# Fitting a minibinder to a TetR family regulator

The surface covered by the binder is mostly helical, a patch of hydrophobic side chains bordered by arginines, a histidine and acidic residues. It belongs to a TetR family transcriptional regulator from an unclassified Hydrogenobaculum. Every structure and binding outcome here comes from computational prediction, not experiment.

Target sequence: MHKTVEEKTPQRESTKDKIIEIAAEIISQEGLRGFTAKNIATRLNITDAAIFKHFKDMNDIVQAVVKKYTGECLTAIRSIVFDRDLSIQQKIDKIMDTHMDMLEKSKGAIPVLCFEISRSNIYDNRAVVSFLENYFDLISILFHRGIEEGIIKKDLDIEEAAFTFLGLLQSRVFIWFLRGKEGSIVKDKKTLKMLFEEGLFDASP

Starting binder, 82 residues: GAEEAERRRQEHQKLLEFIVRVVQDNARNPFTLPTTEGMYDYADDMLQKFGDEMSPELRQEWLDLRADLAATIARLEELERQ

The predicted pose of the binder on its target:
Amino acid sequence: MHKTVEEKTPQRESTKDKIIEIAAEIISQEGLRGFTAKNIATRLNITDAAIFKHFKDMNDIVQAVVKKYTGECLTAIRSIVFDRDLSIQQKIDKIMDTHMDMLEKSKGAIPVLCFEISRSNIYDNRAVVSFLENYFDLISILFHRGIEEGIIKKDLDIEEAAFTFLGLLQSRVFIWFLRGKEGSIVKDKKTLKMLFEEGLFDASP
Amino acid sequence: GAEEAERRRQEHQKLLEFIVRVVQDNARNPFTLPTTEGMYDYADDMLQKFGDEMSPELRQEWLDLRADLAATIARLEELERQ
């Protein structure tokens, strides 16, 4: 993951990254209610002023948090969508596995963060909207290609199929949250994958 | 007849315009050498399959994209040698 000589990055970059990481932890654990400059500063043992050397305001921090974690998701999805060595079926299967694993690793932070920002009148939702647009665009390319190759049922509405894909995964976070965040977000990847893939793939050669 | 065929042609053009924009956007921030190669292969395939259906302007956008991806591949290959 990391740089060669530049692994000794300037302190400013390291502090900015630390602020983003702790902000994400606070939002995941306490929601936007816990997201304050004081809480961030306390956890990093720095001043409020030090935070605002790196960020214009609290909204700037929220945008950076959203961009960091959604960017990681998009980077992973992009790598799969354009992997020339994978079939369409393999790409879809791997994207589902990758997305489910990211949800588990992050404790559902991306869907929770997107919901909190969208509900809030305080924070700009442009990064959330951009993420959703980019995600759907990538999935739409993959589904269009699958239809062209005869792998995916050609009479499906691509937008609805992509929405269904994302919704299946997000519903797991919702249920997990309602059950007190106990256990795995996705207990049975096989059932989710089977239901979606059987509805998507054309069974007739 | 002629109206239906024209409508389908316009729908194909719009789809191809949409797709080139998505690939262009993703090409601005290539992740790795294999991902960039995959984007190149995708653009090349789109030109082979649909190039004759594209307007001259759209076809040129795909050609420019493929050329930009080739240049990016060369740069990434140089970086990997370091």

The binder meets the target with its first two helices. Each round makes replacements in the running best and is compared with it. Residues named with numbers up to 50 are the binder's; those from 78 upward are the target's.

## Round 1

Pro34, in helix 2, only grazes target Phe82. After Pro34Glu, does predicted binding go down?

No, it rises sharply, and this becomes the running best. Glu34 makes no lasting target contact, but binder Phe18 and Ile19 now reach Ile141 and Asn26 reaches Leu138, while Tyr42 leaves Ile141 and Arg145. Removing proline may let the helix settle differently.

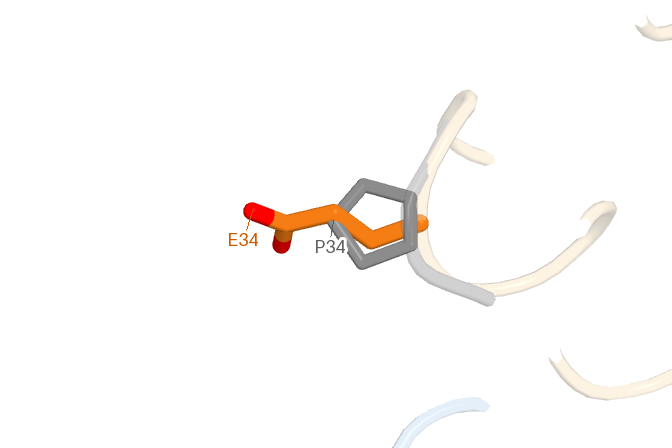
Pro34Glu, with the old side chain gray and the new one orange; target residues, blue in these close-ups, are too distant to appear. Here and below, any dashes link polar atoms that lie close in one sampled model; the discussion ignores those that don't recur across predictions.

## Round 2

In helix 1, Phe18 lies against target Asp137, Ser140 and Ile141, and Asn26 hydrogen-bonds to Arg78 and touches Leu138. In helix 2, Met39 contacts Arg78 and Phe82, and Asp41 pairs with Arg84. Do Phe18Asn, Asn26Gln, Met39His and Asp41Glu compromise predicted recognition?

Yes, severely, and the set is dropped. No reliable pose emerges. Making two hydrophobic contact residues more polar is a plausible cause, though no replacement is isolated.

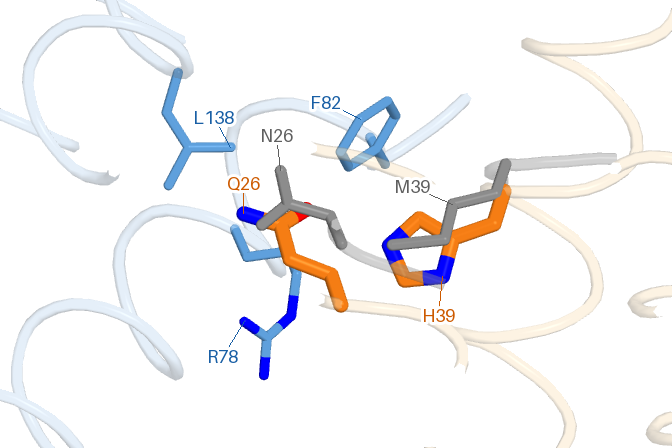
Asn26Gln and Met39His with target Arg78, Phe82 and Leu138.

## Round 3

Ile19 touches target Ile141, and Glu37 forms a salt bridge with Arg84. Phe31, in the loop, and Ala43, in helix 2, have no consistent target contact. Do Ile19Leu, Phe31Ser, Glu37Arg and Ala43Val bring a predicted gain in affinity?

Yes, it improves, and all four are carried forward. The binder shifts: Leu19 spans Ile141 and His144, Ser31 brushes Arg78, and Tyr42 regains Ile141 and Arg145. Val43 makes no steady contact. Arg37 rests against Arg84 despite their like charges, so the old salt bridge seems dispensable. Credit belongs to the set.

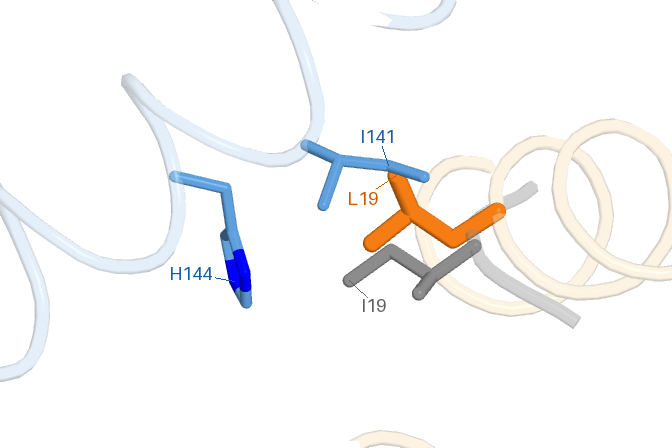
Ile19Leu with target Ile141 and His144.

## Round 4

Tyr42, in helix 2, covers target Phe82, Ile141 and Arg145. True or false: Tyr42Val changes predicted binding very little.

False; it deteriorates, so tyrosine stays. Val42 still touches Phe82 and Arg145 but misses Ile141. A short, branched side chain probably fills this space less well, and is also less suited to a helix.

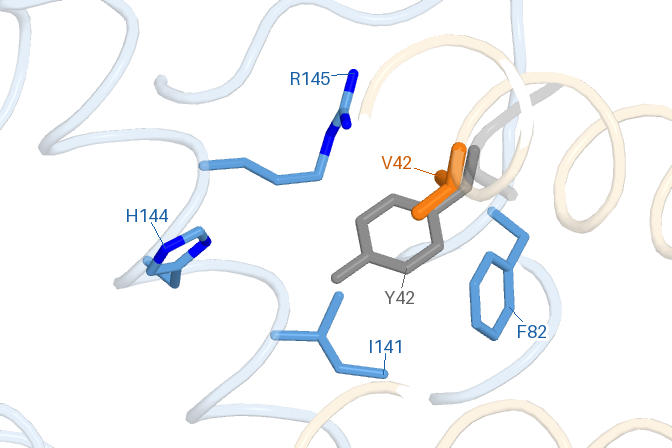
Tyr42Val with target Phe82, Ile141, His144 and Arg145.

## Round 5

Phe18 now rests on target Asp137 and Ser140. Does Phe18Tyr lower predicted binding?

No, it stays about level, and Phe18 is retained. Tyrosine preserves these contacts and adds a hydrogen bond to Asp137. That bond may merely repay the cost of taking the partners out of water.

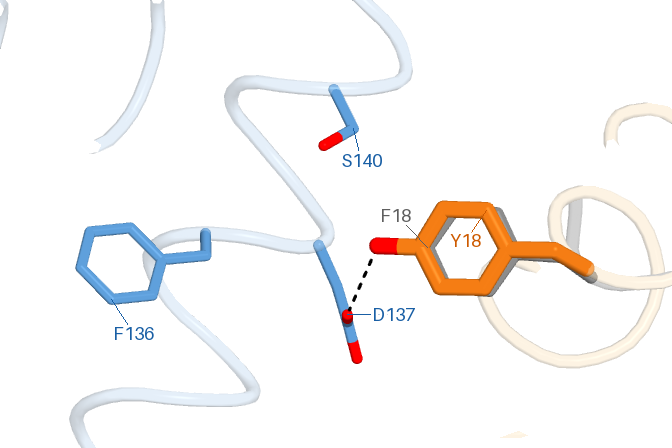
Phe18Tyr with target Phe136, Asp137 and Ser140.

## Round 6

Phe50, in helix 2, leans on target Glu148. Does Phe50Met compromise modelled recognition?

Yes, it suffers, and phenylalanine stays. Met50 still reaches Glu148, but the binder moves, taking Leu19 off His144 and Asn29 off Arg78. The rigid ring may brace the arrangement better than a flexible chain.

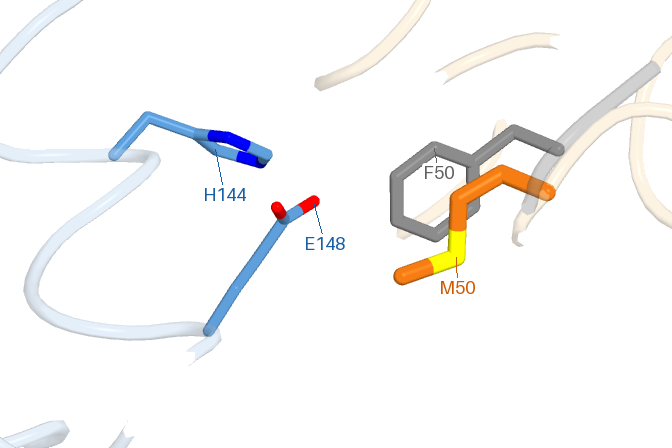
Phe50Met with target His144 and Glu148.

## Round 7

Loop residue Pro30 skims target Arg78, and Gly38 skims Phe82 and Arg84. Met39 contacts Arg78 and Phe82, and Phe50 contacts Glu148. Are Pro30Leu, Gly38Ala, Met39Ile and Phe50Trp together expected to raise affinity?

No, expected affinity falls steeply, and they are discarded. The binder has no dependable placement. Added bulk at positions 38 and 50 could crowd the interface, but the cause is unresolved.

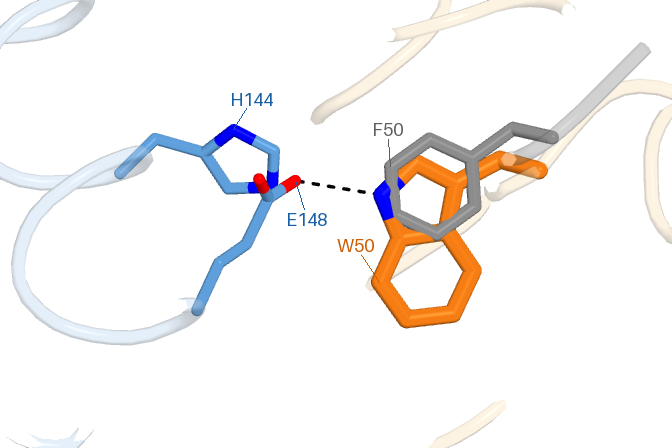
Phe50Trp with target His144 and Glu148.

## Round 8

Leu19, in helix 1, sits against target Ile141 and His144. True or false: Leu19Thr leaves computed binding much as it is.

True, and Leu19 remains. Thr19 hardly reaches Ile141, but Phe18 picks up that contact, Val23 meets Phe82 and Asp45 pairs with Arg145. These gains may offset the smaller side chain and lost contacts at Tyr42 and Met46.

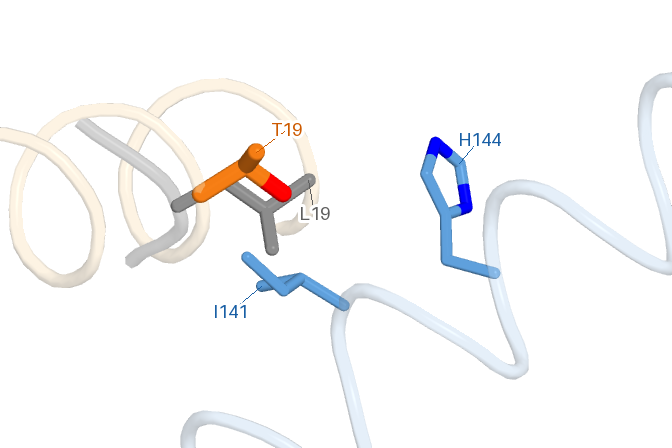
Leu19Thr with target Ile141 and His144.

## Round 9

Along helix 2, Arg37 and Asp41 touch target Arg84, Gly38 grazes it and Phe82, and Tyr42 covers Phe82, Ile141 and Arg145. After Arg37Asp, Gly38Glu, Asp41Ile and Tyr42Val, does predicted binding go down?

Yes, drastically, and none is kept. No convincing complex forms. Tyr42Val is already unfavorable alone, and glutamate may be hard to fit where glycine lies near Phe82.

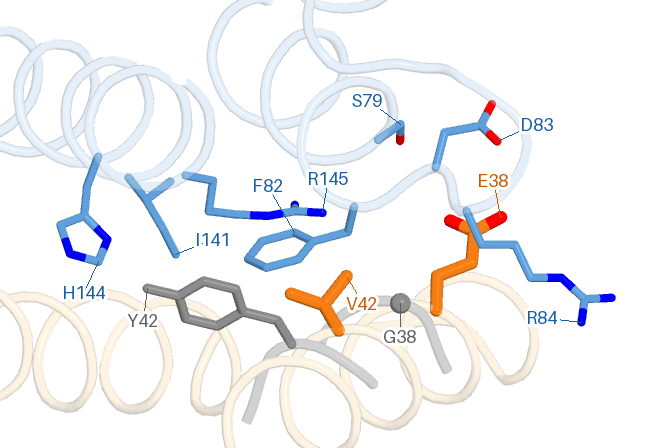
Tyr42Val and Gly38Glu with target Phe82, Arg84, Ile141 and Arg145.

## Round 10

Asp41, within helix 2, makes a salt bridge with target Arg84. Does Asp41Pro compromise predicted recognition?

Yes, it weakens, so Asp41 stays. Pro41 touches Arg84 without pairing with its charge, and binder Arg37 and Asn29 lose their contacts. Proline lacks the backbone hydrogen that a helix needs, so local distortion is a likely cause.

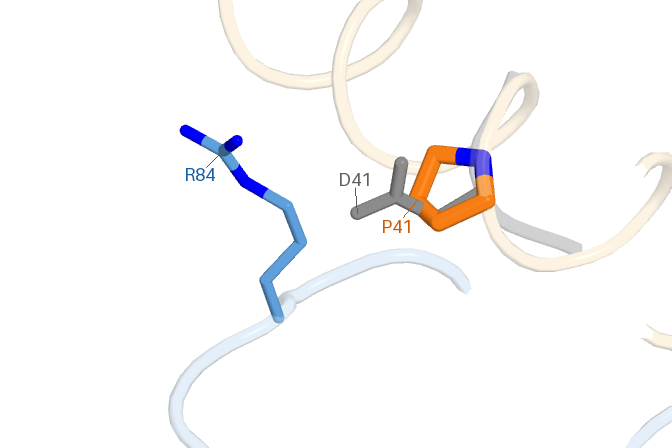
Asp41Pro with target Arg84.

## Round 11

Asn26 hydrogen-bonds to target Arg78, which loop residue Asn29 also touches. Tyr42 covers Phe82, Ile141 and Arg145, and Phe50 meets Glu148. Do Asn26Tyr, Asn29His, Tyr42Leu and Phe50Met give a computed gain in affinity?

No, they give a large loss and are set aside. The pose is too uncertain to interpret. Phe50Met is costly alone, and disturbing both asparagines beside Arg78 may add to that.

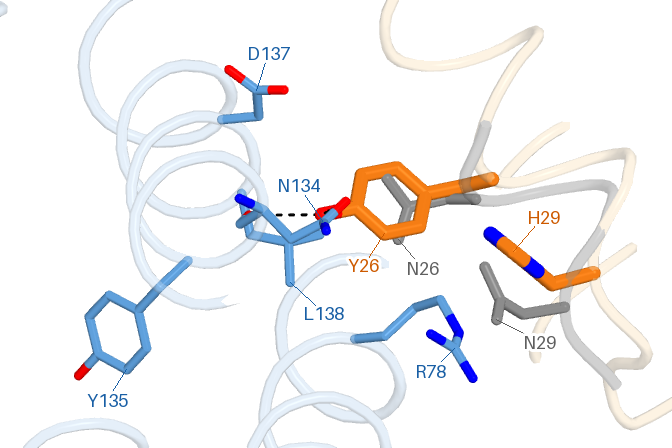
Asn26Tyr and Asn29His with target Arg78, Asn134, Asp137 and Leu138.

## Round 12

Leu15, in helix 1, rests on target His144. True or false: Leu15Ala makes little difference to predicted binding.

True, and the running best keeps leucine. Ala15 scarcely touches His144, suggesting that this contact contributes little.

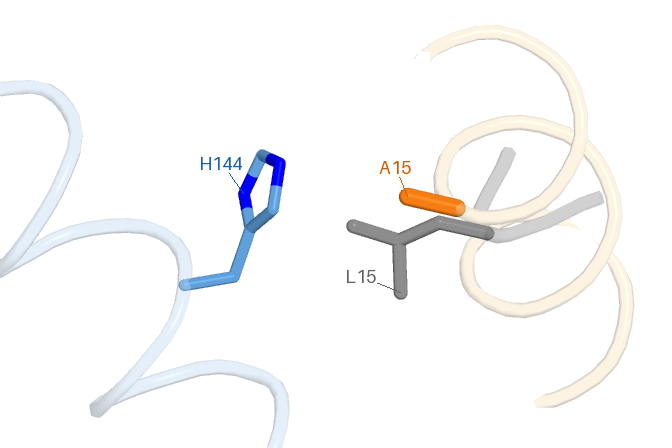
Leu15Ala with target His144.

## Round 13

Glu34 has no steady partner. Met39 and Tyr42 flank target Phe82, and Phe50 meets Glu148. Does modelled binding fall after Glu34Gln, Met39Glu, Tyr42Lys and Phe50Glu?

Yes, by a wide margin, and the set is rejected. No trustworthy pose remains. Charges around Phe82 would replace hydrophobic packing, while Lys42 could repel Arg145 and Glu50 could repel Glu148; their separate effects are unknown.

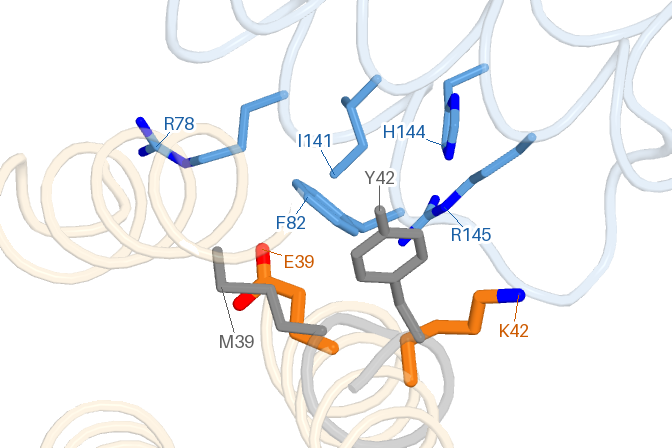
Tyr42Lys and Met39Glu with target Arg78, Phe82, Ile141 and Arg145.

## Round 14

Met46, in helix 2, touches target His144. Does Met46Tyr compromise predicted recognition?

No, it improves, and this becomes the running best. Tyr46 lies against Arg145, Asp45 forms a salt bridge with that arginine, and Val23 meets Phe82. Tyr42 gives up Ile141 and Arg145. An aromatic ring suits arginine's flat, charged end, which may explain the gain.

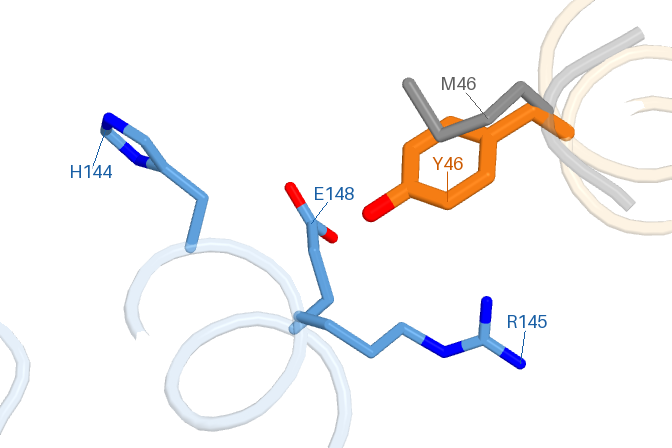
Met46Tyr with target His144, Arg145 and Glu148.

## Round 15

Leu15 touches target His144, Leu19 touches Ile141 and His144, Glu34 now lies near Asp85, and Asp41 pairs with Arg84. Are Leu15Phe, Leu19Lys, Glu34Phe and Asp41Arg predicted to increase affinity?

No, predicted affinity drops greatly, and all are discarded. The binder cannot be placed with confidence. Possible causes include a lysine charge beside hydrophobic Ile141 and another arginine facing Arg84.

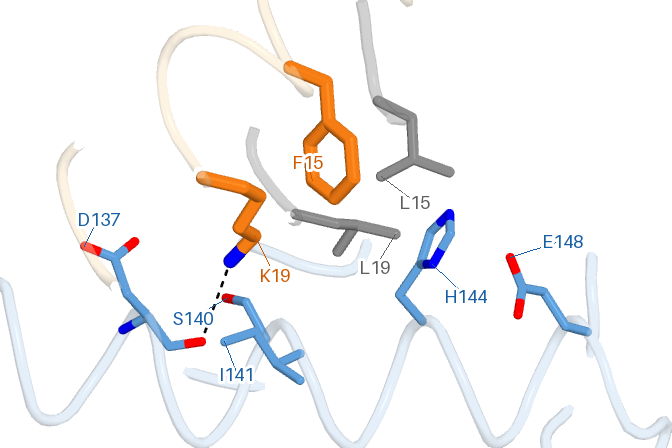
Leu19Lys and Leu15Phe with target Ser140, Ile141 and His144.

## Round 16

Asp41 still forms its salt bridge with target Arg84. True or false: Asp41Ser barely alters expected binding.

True, and aspartate is retained. Ser41 touches Arg84 without the salt bridge, while Tyr46 gains a hydrogen bond to Glu148. The charge therefore seems optional, which supports a backbone explanation for Asp41Pro.

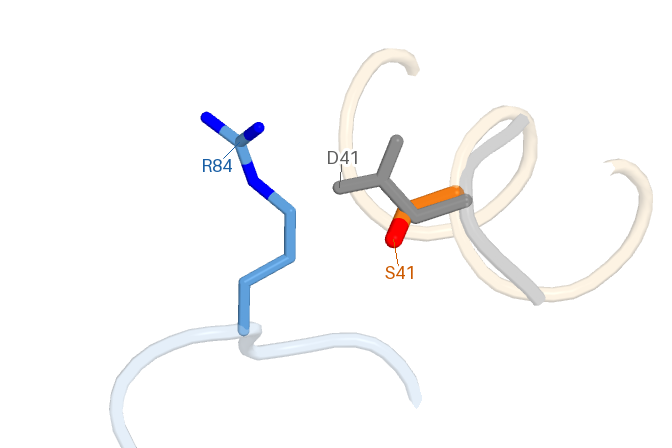
Asp41Ser with target Arg84.

## Round 17

Asn26 hydrogen-bonds to target Arg78 and touches Leu138, Arg37 and Asp41 contact Arg84, and Tyr42 rests on Phe82. After Asn26Tyr, Arg37Asp, Asp41Glu and Tyr42Phe, does predicted binding go down?

Yes, substantially, so the running best stands. Tyr26 trades the Arg78 hydrogen bond for bonds to Asn134, Asp37 hardly meets Arg84, Glu41 pairs with Arg145, and Phe42 covers Phe82, Ile141 and Arg145. Val23 and Asn29 lose their contacts. Weaker engagement of Arg78 may matter, but the contacts do not clearly explain so large a fall.

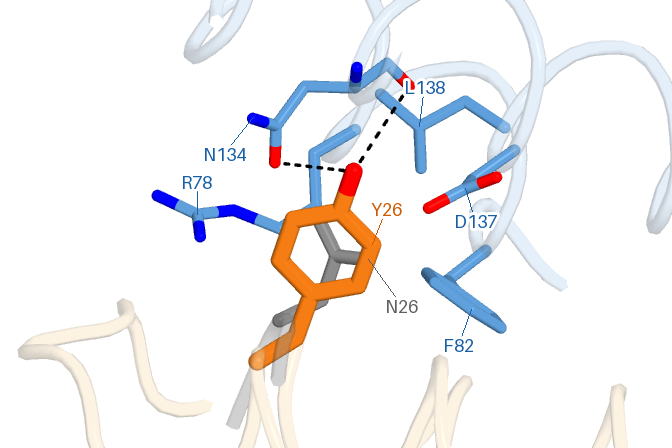
Asn26Tyr with target Arg78, Asn134 and Leu138.

## Round 18

His12, in helix 1, has no regular partner, and Ser31 brushes target Arg78. Met39 contacts Arg78 and Phe82, and Tyr42 contacts Phe82. Do His12Tyr, Ser31Asp, Met39Val and Tyr42Trp compromise modelled recognition?

Yes, heavily, and they are dropped. No credible pose is found. Shortening one side chain and enlarging another may spoil the fit around Phe82.

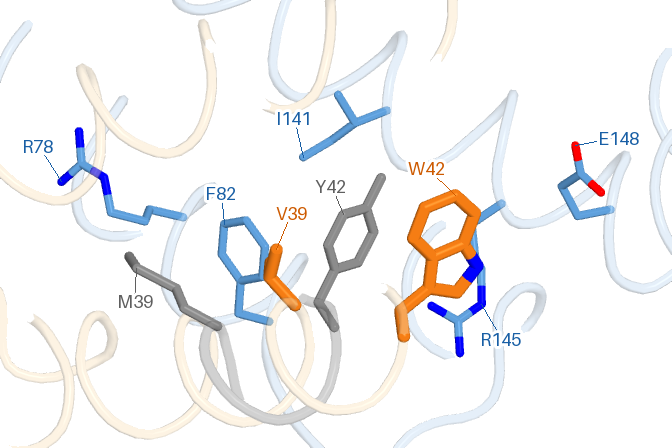
Met39Val and Tyr42Trp, laid onto the earlier design's pose, with target Arg78, Phe82, Ile141 and Arg145.

## What the predictions favor

The best design comes from round 14 and carries Ile19Leu, Phe31Ser, Pro34Glu, Glu37Arg, Ala43Val and Met46Tyr. It is predicted to bind far better than the start, with a confidently modelled interface.

Its sequence: GAEEAERRRQEHQKLLEFLVRVVQDNARNPSTLETTRGMYDYVDDYLQKFGDEMSPELRQEWLDLRADLAATIARLEELERQ

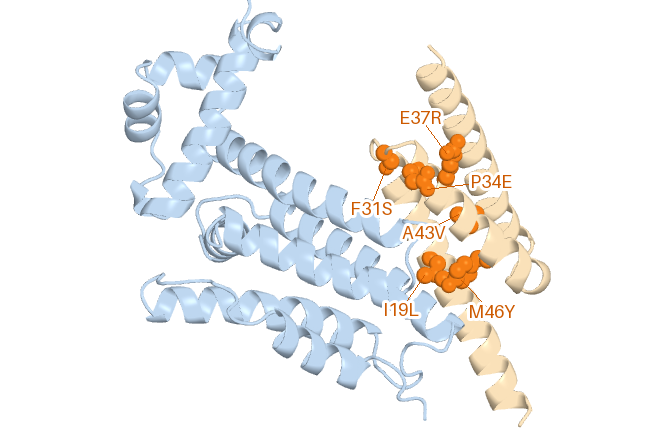
The final complex, with the target pale blue, the binder pale orange and side chains that differ from the start as orange spheres.

The predictions favor aromatic side chains along binder helix 2: Tyr42 on target Phe82, Tyr46 on Arg145 and Phe50 on Glu148. Each fares better than a nonaromatic alternative in a single replacement. Helix 1 supplies Phe18, or equally tyrosine, over Asp137 and Ser140, with Leu19 and Val22 on Ile141.

Around target Arg78, the best design keeps the hydrogen-bonding Asn26 and the long, hydrophobic Met39. Every set that changes either fares far worse, although neither is tested alone. Positions 15 and 19 accept smaller residues, and position 41 can do without its salt bridge.

The predictions argue against proline at 34 or 41 and, more tentatively, against charges beside target Phe82 and Ile141 or remodelling several contact residues at once. An extra hydrogen bond alone is no assurance of better predicted binding.